Target, a DUF4304 domain-containing protein from Bdellovibrio bacteriovorus: MKSSYEFPDKSVSQFVERMAQRFGMTVVDYKGNLEAKAGDTKWLWTLQVPGSPAHMNIMFLYPSYISVVSFSNEDKSFNFNQFLTWFPGDLYNYNRVAEEKSWSKNWVIQMTMLQDHLERELGDVVRGTTWYDFEFRLEDYLSSEAIERMHNDALDRIKKSDAEKDRGSWVHVLNFLKGKRK

Starting design, a 68-residue minibinder: MDKIKELFDILKNPSSLTKKEYQEVFQDLFFQLVAIIKSEGKTKEETDDILARFHLEYLIIFYKKSKN

Predicted complex (target, then binder):
Amino acid sequence: MKSSYEFPDKSVSQFVERMAQRFGMTVVDYKGNLEAKAGDTKWLWTLQVPGSPAHMNIMFLYPSYISVVSFSNEDKSFNFNQFLTWFPGDLYNYNRVAEEKSWSKNWVIQMTMLQDHLERELGDVVRGTTWYDFEFRLEDYLSSEAIERMHNDALDRIKKSDAEKDRGSWVHVLNFLKGKRK
Amino acid sequence: MDKIKELFDILKNPSSLTKKEYQEVFQDLFFQLVAIIKSEGKTKEETDDILARFHLEYLIIFYKKSKN
Repeated sequence: MKSSYEFPDKSVSQFVERMAQRFGMTVVDYKGNLEAKAGDTKWLWTLQVPGSPAHMNIMFLYPSYISVVSFSNEDKSFNFNQFLTWFPGDLYNYNRVAEEKSWSKNWVIQMTMLQDHLERELGDVVRGTTWYDFEFRLEDYLSSEAIERMHNDALDRIKKSDAEKDRGSWVHVLNFLKGKRK
Repeated sequence: MDKIKELFDILKNPSSLTKKEYQEVFQDLFFQLVAIIKSEGKTKEETDDILARFHLEYLIIFYKKSKN
């Protein structure tokens, strides 16, 4: 297992392996060393409790050490950050590590917090006996005035756009905002 | 301050991320941005401006990845 799931920082792959073993999960898909963004490669683990319809998905971007954790079950999915909105202190602590100068410290705190929640609320999610529905809602973070300004900016950008492609992207913005105004 | 610019730079450079991967990266970056804004004590007006600009950039890039 260790050599089959190599990651440039051995401590990351070892943590993923130990976490999988602790919660009875197997790695059912692994893709490593794929191009992602400039300067980073992406490394992906899909973990599953045998027989469960649920998956836990871990993506790392290296060498930035950006980690992204999500859960999927059939056509449904949620991000670990969406789950953490139920625990505002944890949400802040999970993300405040971006204030530090070292991204590599962030992954340890983040993965430890994930493991702690797997012991609690997320254990039944990965076992497939429970599911939580989460929705990212921009209006929870922006004032209605700011949303109105985004809408008006999109209208102005449509009027100024020379190319159909650029105009189409701003129409997409308007459609996204349609249900969030007022 | 440098960290906010860094998050925008990451967001603007999606490279070979799939549409779904980019959406998931965006969500992580958005919550990091919220935490930074809180820690820096930004005003409501500053917060609205920063988060709106970040989300607009995401929407534009996400649309373009859906198209190609």

The site combined a sheet around target Val68 with helices and loops bearing Trp103, Phe136, Tyr141, Met150 and Val173. The binder's first helix lay by Trp103, its second reached from the sheet to Tyr141, and its third ran from Leu142 to Phe176. All structures and binding effects described here are computed estimates, not measurements.

The first variant combined Lys3Tyr, Glu6Arg and Asp48Tyr. Binder Lys3 and Glu6 had rested on target Trp103, and Asp48 had hydrogen-bonded to Ser143. Computed binding was about level with the starting design, which was retained. Tyr3 lay against target Ala98, Arg6 grazed Ser64, and Tyr48 covered Tyr141, Leu142 and Ser143. New packing may have offset the lost hydrogen bonds.

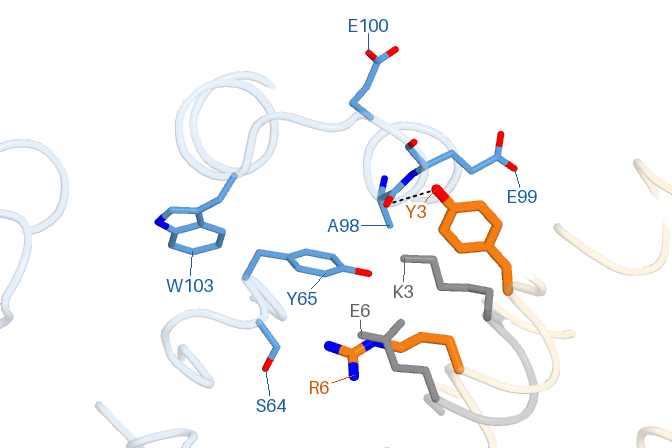
Lys3Tyr and Glu6Arg near target Ser64, Ala98 and Trp103, with old side chains gray, new ones orange and target residues blue. In every panel, a dashed line is a polar contact in that particular model; only those that persist from model to model count as bonds in the text.

Lys3Arg, Ser15Asn and Phe31Arg came next. Binder Lys3 had touched target Trp103, Ser15 had brushed Ala36 and Lys37, and Phe31 had nestled among Asn81, Thr85, Leu91, Phe136 and Tyr141. This variant was expected to bind far less tightly. The binder shifted, with Arg3 reaching target Ala98 and Glu99 and Asn15 skimming Thr41. Arg31 hydrogen-bonded to Tyr141 but left Thr85, Leu91 and Phe136. Putting a charge in that largely hydrophobic pocket was the likeliest cost, although it was not tested alone.

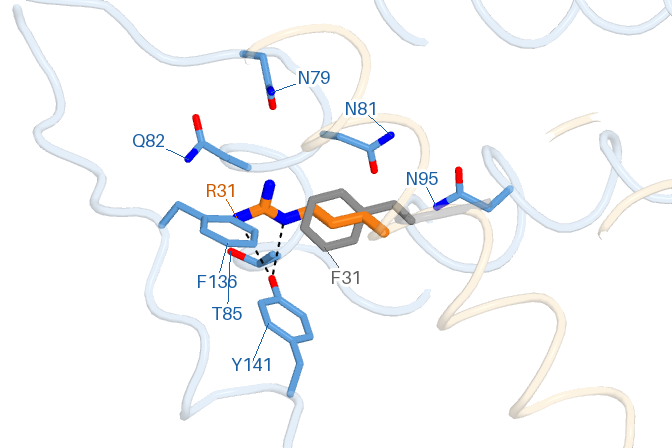
Phe31Arg among target Asn81, Gln82, Thr85, Phe136 and Tyr141.

Ser15Gln lengthened the same loop residue, which had only brushed target Ala36 and Lys37. The variant was predicted to roughly match the starting design and was not kept. Gln15 met target Asp40 and hydrogen-bonded to the Tyr62 backbone, while the first helix lost packing on Trp103. Gains and losses at this edge apparently balanced.

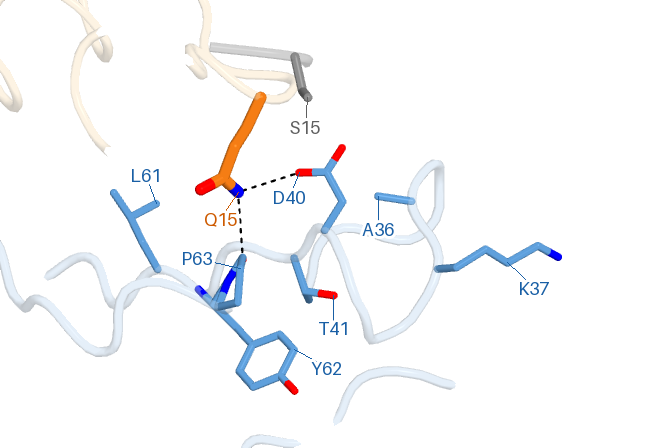
Ser15Gln near target Ala36, Lys37, Asp40 and Tyr62.

Phe30His changed a binder ring that lay against target Phe136, Leu138 and Tyr141. On evaluation, predicted binding was much weaker. No reliable bound arrangement emerged. Histidine is smaller and more polar than phenylalanine, and probably could not pay for shedding water against this oily patch.

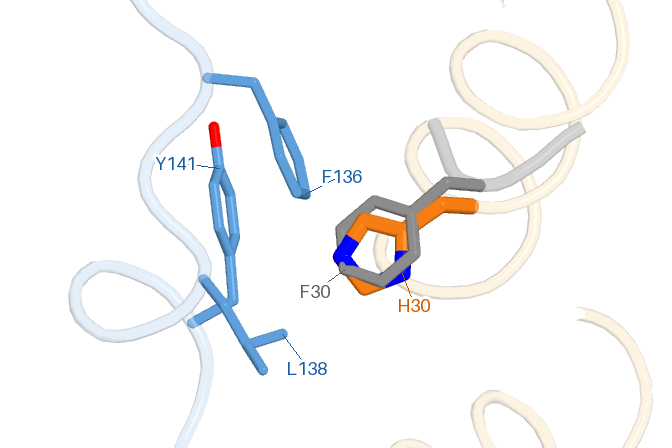
Phe30His, laid onto the earlier pose, beside target Phe136, Leu138 and Tyr141.

Ala52Leu enlarged a residue that sat against target Leu142 and Met150. The model marked it as strongly affinity-reducing. Leu52 touched Ala146 and Met150 but no longer Leu142, and binder Phe30 lost target Leu138. The extra bulk may have kept the third helix from seating closely.

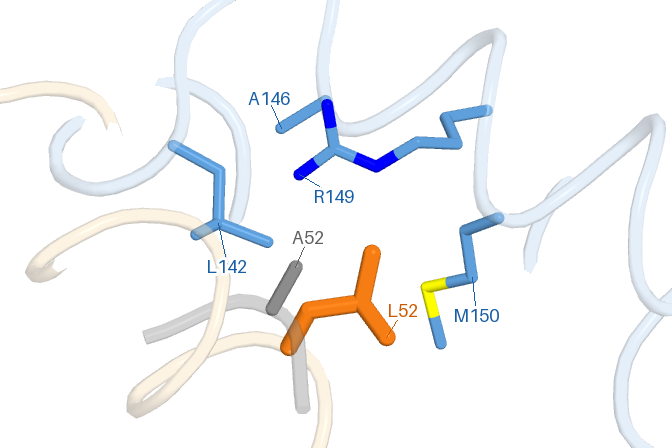
Ala52Leu facing target Leu142, Ala146 and Met150.

Asp28Glu, Phe30Met and Leu59Met were made together. Binder Asp28 had touched target Val68 and hydrogen-bonded to Asn81, Phe30 had occupied the Phe136 patch, and Leu59 had contacted His172, Val173 and Phe176. With these in place, predicted binding fell sharply. The complex could not be modelled with confidence. Flexible methionines may have filled the hydrophobic sites poorly, but the three effects could not be separated.

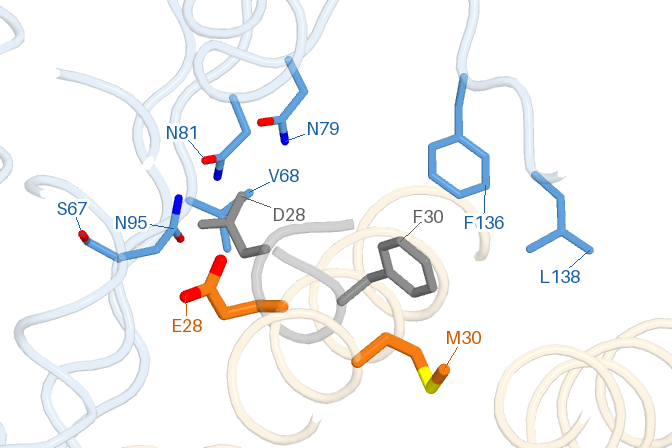
Asp28Glu and Phe30Met, laid onto the earlier pose, near target Val68, Asn81, Phe136 and Leu138.

Ala52Phe put a ring where alanine had met target Leu142 and Met150. Against the starting design, the computed effect was strongly negative for binding. Phe52 kept both partners and added Arg149, which also formed a salt bridge with binder Asp49. These contacts did not explain the loss, but the similar result with leucine suggested that position 52 had little room.

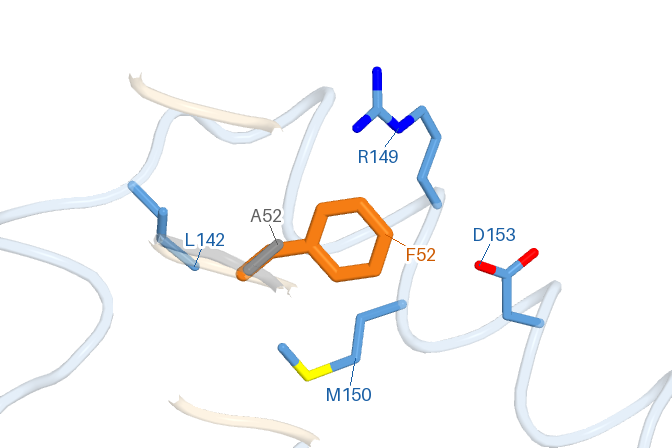
Ala52Phe beside target Leu142, Arg149 and Met150.

Another variant carried Leu17Ala, Glu24Arg and Phe30Tyr. Binder Leu17 had grazed target Lys42 and Leu61, Glu24 had hydrogen-bonded to Ser70, and Phe30 had contacted Phe136, Leu138 and Tyr141. Much looser binding was expected. Ala17 had no lasting partner, Arg24 touched Ser70 without the hydrogen bond, and Tyr30 lost Leu138. A hydroxyl may have suited that patch as poorly as histidine had, though any of the three could have contributed.

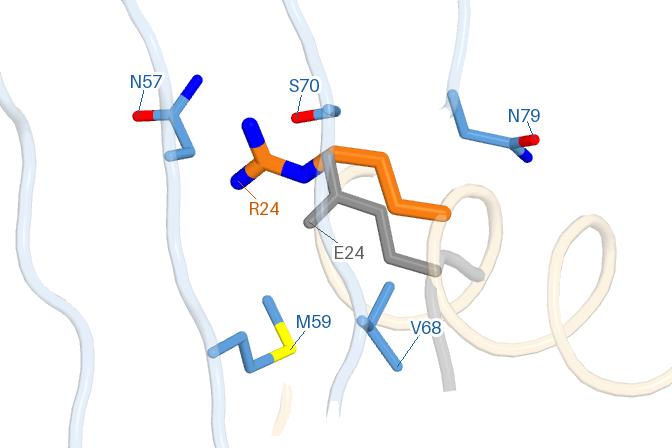
Glu24Arg near target Val68, Ser70 and Asn79.

Glu24Gln removed the charge from the binder residue that had hydrogen-bonded to target Ser70. This variant was predicted to outperform the starting design, and it became the best design so far. Gln24 made a backbone hydrogen bond with target Asn79, while binder Val25 gained Leu61 and His55 gained Met150. An amide keeps glutamate's reach and is cheaper to shield from water, which plausibly suited this polar but uncharged spot on the sheet.

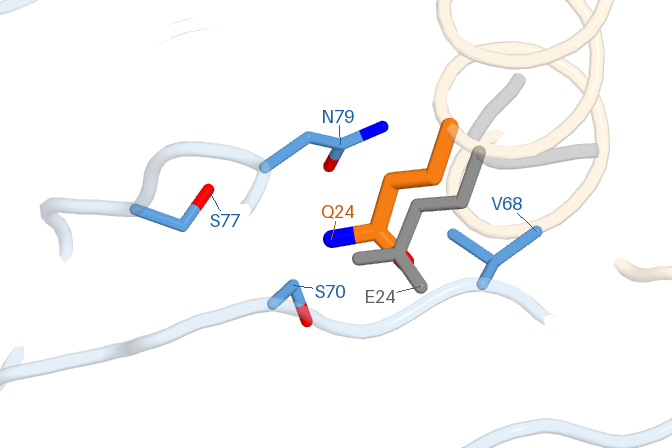
Glu24Gln beside target Ser70, Ser77 and Asn79.

Leu17His, Leu51Val and Leu56Gln were added to the Gln24 design. Binder Leu17 had skimmed target Lys42, Met59 and Leu61, Leu51 had touched Leu142, and Leu56 had lain against Met150, Asp153 and Trp170. The variant was evaluated as a far weaker binder in the prediction. Its placement on the target was uncertain. Shortening one leucine and making two polar probably sacrificed hydrophobic contact, in unknown shares.

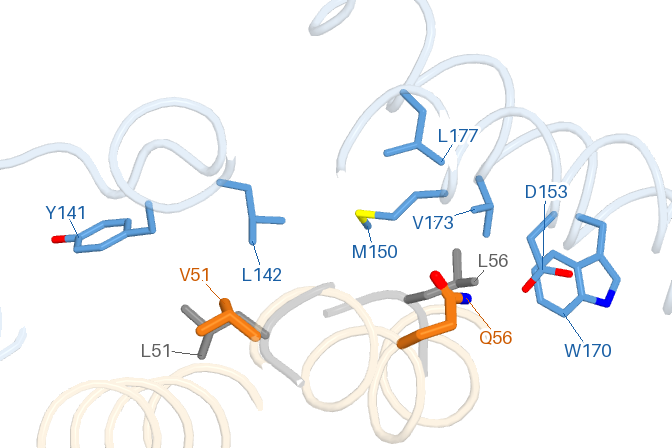
Leu56Gln and Leu51Val, laid onto the earlier pose, near target Leu142, Met150 and Trp170.

Glu6Lys, Asp28Thr and Ser39Glu followed. In the Gln24 design, binder Glu6 had no stable partner, Asp28 touched target Val68 and hydrogen-bonded to Asn79 and Asn81, and Ser39 rested on Tyr92. The set was modelled as affinity-enhancing, and all three were carried forward with Gln24. Lys6 lay on target Trp103, Thr28 kept Val68 and the bond to Asn79, and Glu39 hydrogen-bonded to Tyr92. Lysine often pairs well with tryptophan, and threonine offers a methyl group to valine without burying a charge. Either might have helped, as might the new hydrogen bond, but none was isolated.

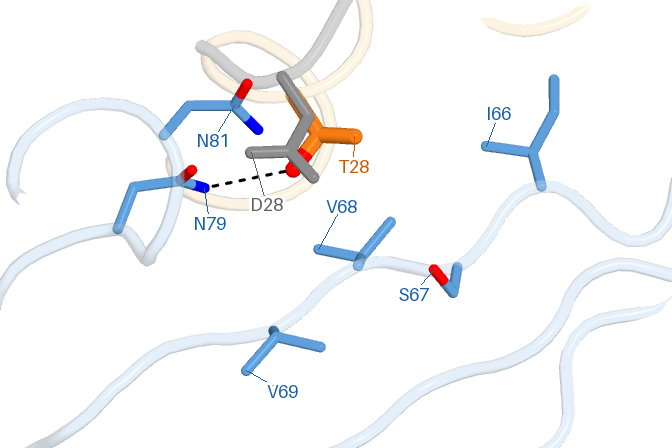
Asp28Thr near target Val68, Asn79 and Asn81.

Asp48Pro, Leu56Lys and Ile60Leu all altered the binder's third helix. Asp48 had hydrogen-bonded to target Ser143, Leu56 had touched Met150, Asp153 and Trp170, and Ile60 had fitted against Ser169, Trp170 and Val173. With them, predicted binding dropped far below the best design so far. No dependable complex was found. Proline may have disturbed the helix, and lysine brought a charge to a mostly nonpolar surface, so the mild change at position 60 could not be judged.

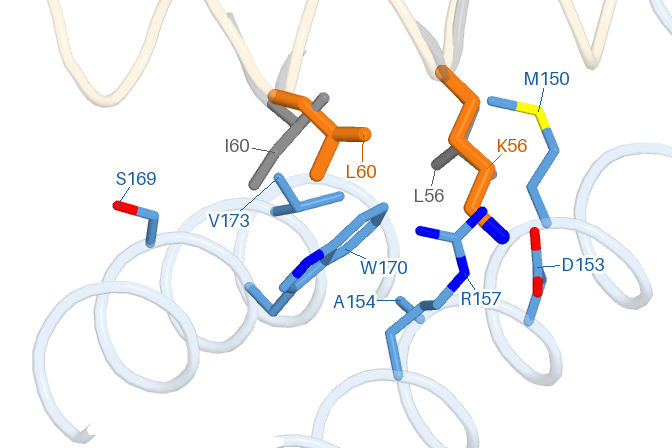
Leu56Lys and Ile60Leu, laid onto the earlier pose, near target Met150, Asp153, Trp170 and Val173.

Pro14Trp, Gln24Asn and Ile60Ser were then combined. Binder Pro14 had no regular contact, Gln24 touched target Ser70 and hydrogen-bonded to Asn79, and Ile60 sat by Trp170 and Val173. The computed result was much worse for binding than the best design so far. The binder moved, leaving Trp14 and Ser60 without partners and Asn24 in a backbone hydrogen bond with target Asn95. A shorter amide and the loss of isoleucine's bulk could each have loosened the original seating.

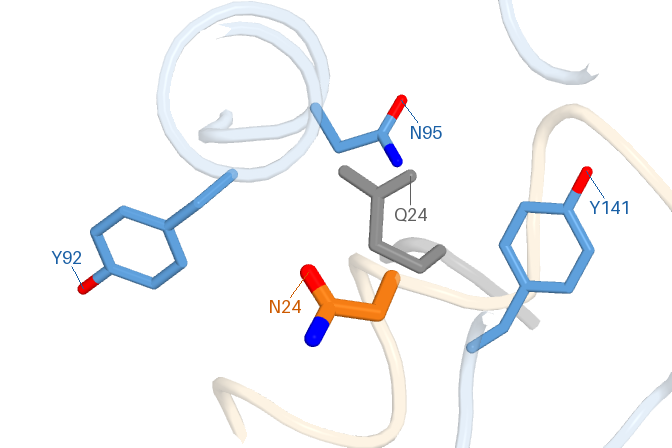
Gln24Asn, with the old binder laid onto the new pose, near target Tyr92, Asn95 and Tyr141.

Ile60Gly removed the side chain that met target Ser169, Trp170 and Val173. The binder was expected to hold far less tightly. The model found no convincing way to place it. Glycine offers no side-chain packing and destabilizes helices, and either effect could have accounted for the loss.

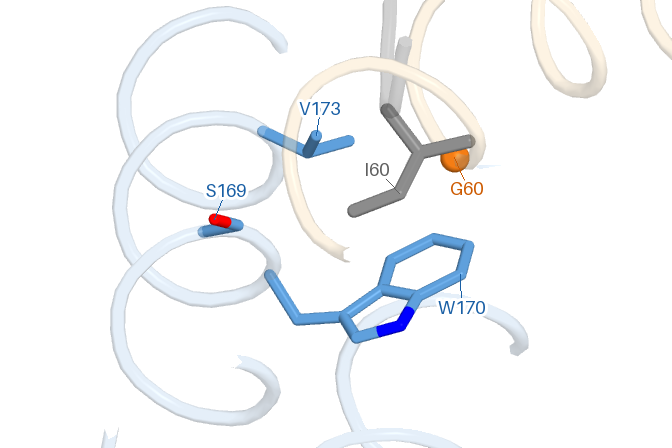
Ile60Gly, laid onto the earlier pose, beside target Ser169, Trp170 and Val173.

Val25Ala, Phe30Tyr and Glu39Arg changed the binder's second helix. Val25 had touched target Met59 and Val68, Phe30 had lain on Phe136 and Tyr141, and Glu39 had hydrogen-bonded to Tyr92. The best design so far remained the better predicted binder by a wide margin. The variant shifted, and none of the three new residues held a contact. Tyr30 had now appeared in two unfavorable variants, but lost valine packing or the charge reversal could also have been responsible.

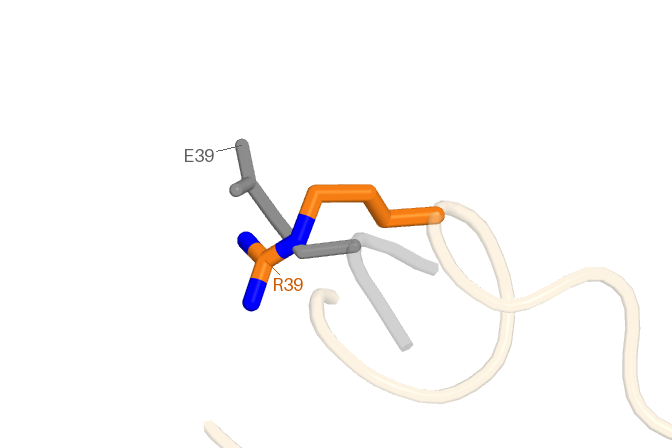
Glu39Arg, with the old binder laid onto the new pose and no target residue close enough to draw.

The best design overall carried Glu6Lys, Glu24Gln, Asp28Thr and Ser39Glu. It had a confidently modelled interface and was predicted to bind far better than the start.

Final design: MDKIKKLFDILKNPSSLTKKEYQQVFQTLFFQLVAIIKEEGKTKEETDDILARFHLEYLIIFYKKSKN

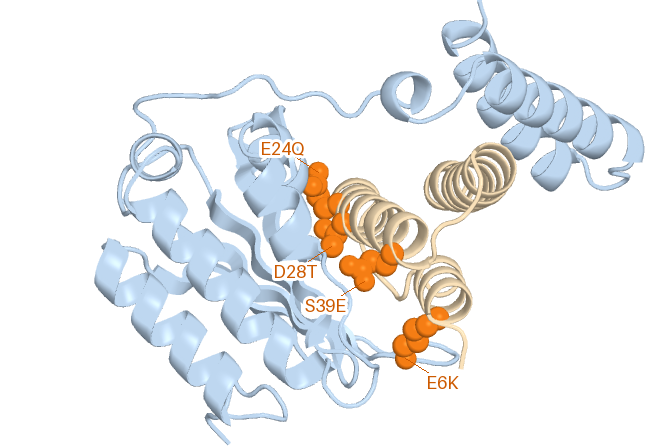
The final complex, with the target pale blue, the binder pale orange and the side chains that differ from the start as orange spheres.

Against this target, the predictions favored a closely fitted hydrophobic core. The clearest preferences were for phenylalanine at binder position 30 against target Phe136 and Tyr141, a small alanine at 52 against Leu142 and Met150, and a substantial nonpolar residue such as isoleucine at 60 against Trp170 and Val173. Binder Phe31, Val25 and the leucines at 51, 56 and 59 also appeared worth keeping, though they were changed only in groups. Facing target Ser70 and Asn79, the predictions favored neutral glutamine at 24, and as a set they favored Thr28 by Val68, Lys6 on Trp103 and Glu39 by Tyr92. Binder positions 3, 15 and 48 tolerated some substitutions without predicted gain. The changes to avoid were added bulk at 52, removal of the side chain at 60, and polar or charged groups in the hydrophobic core.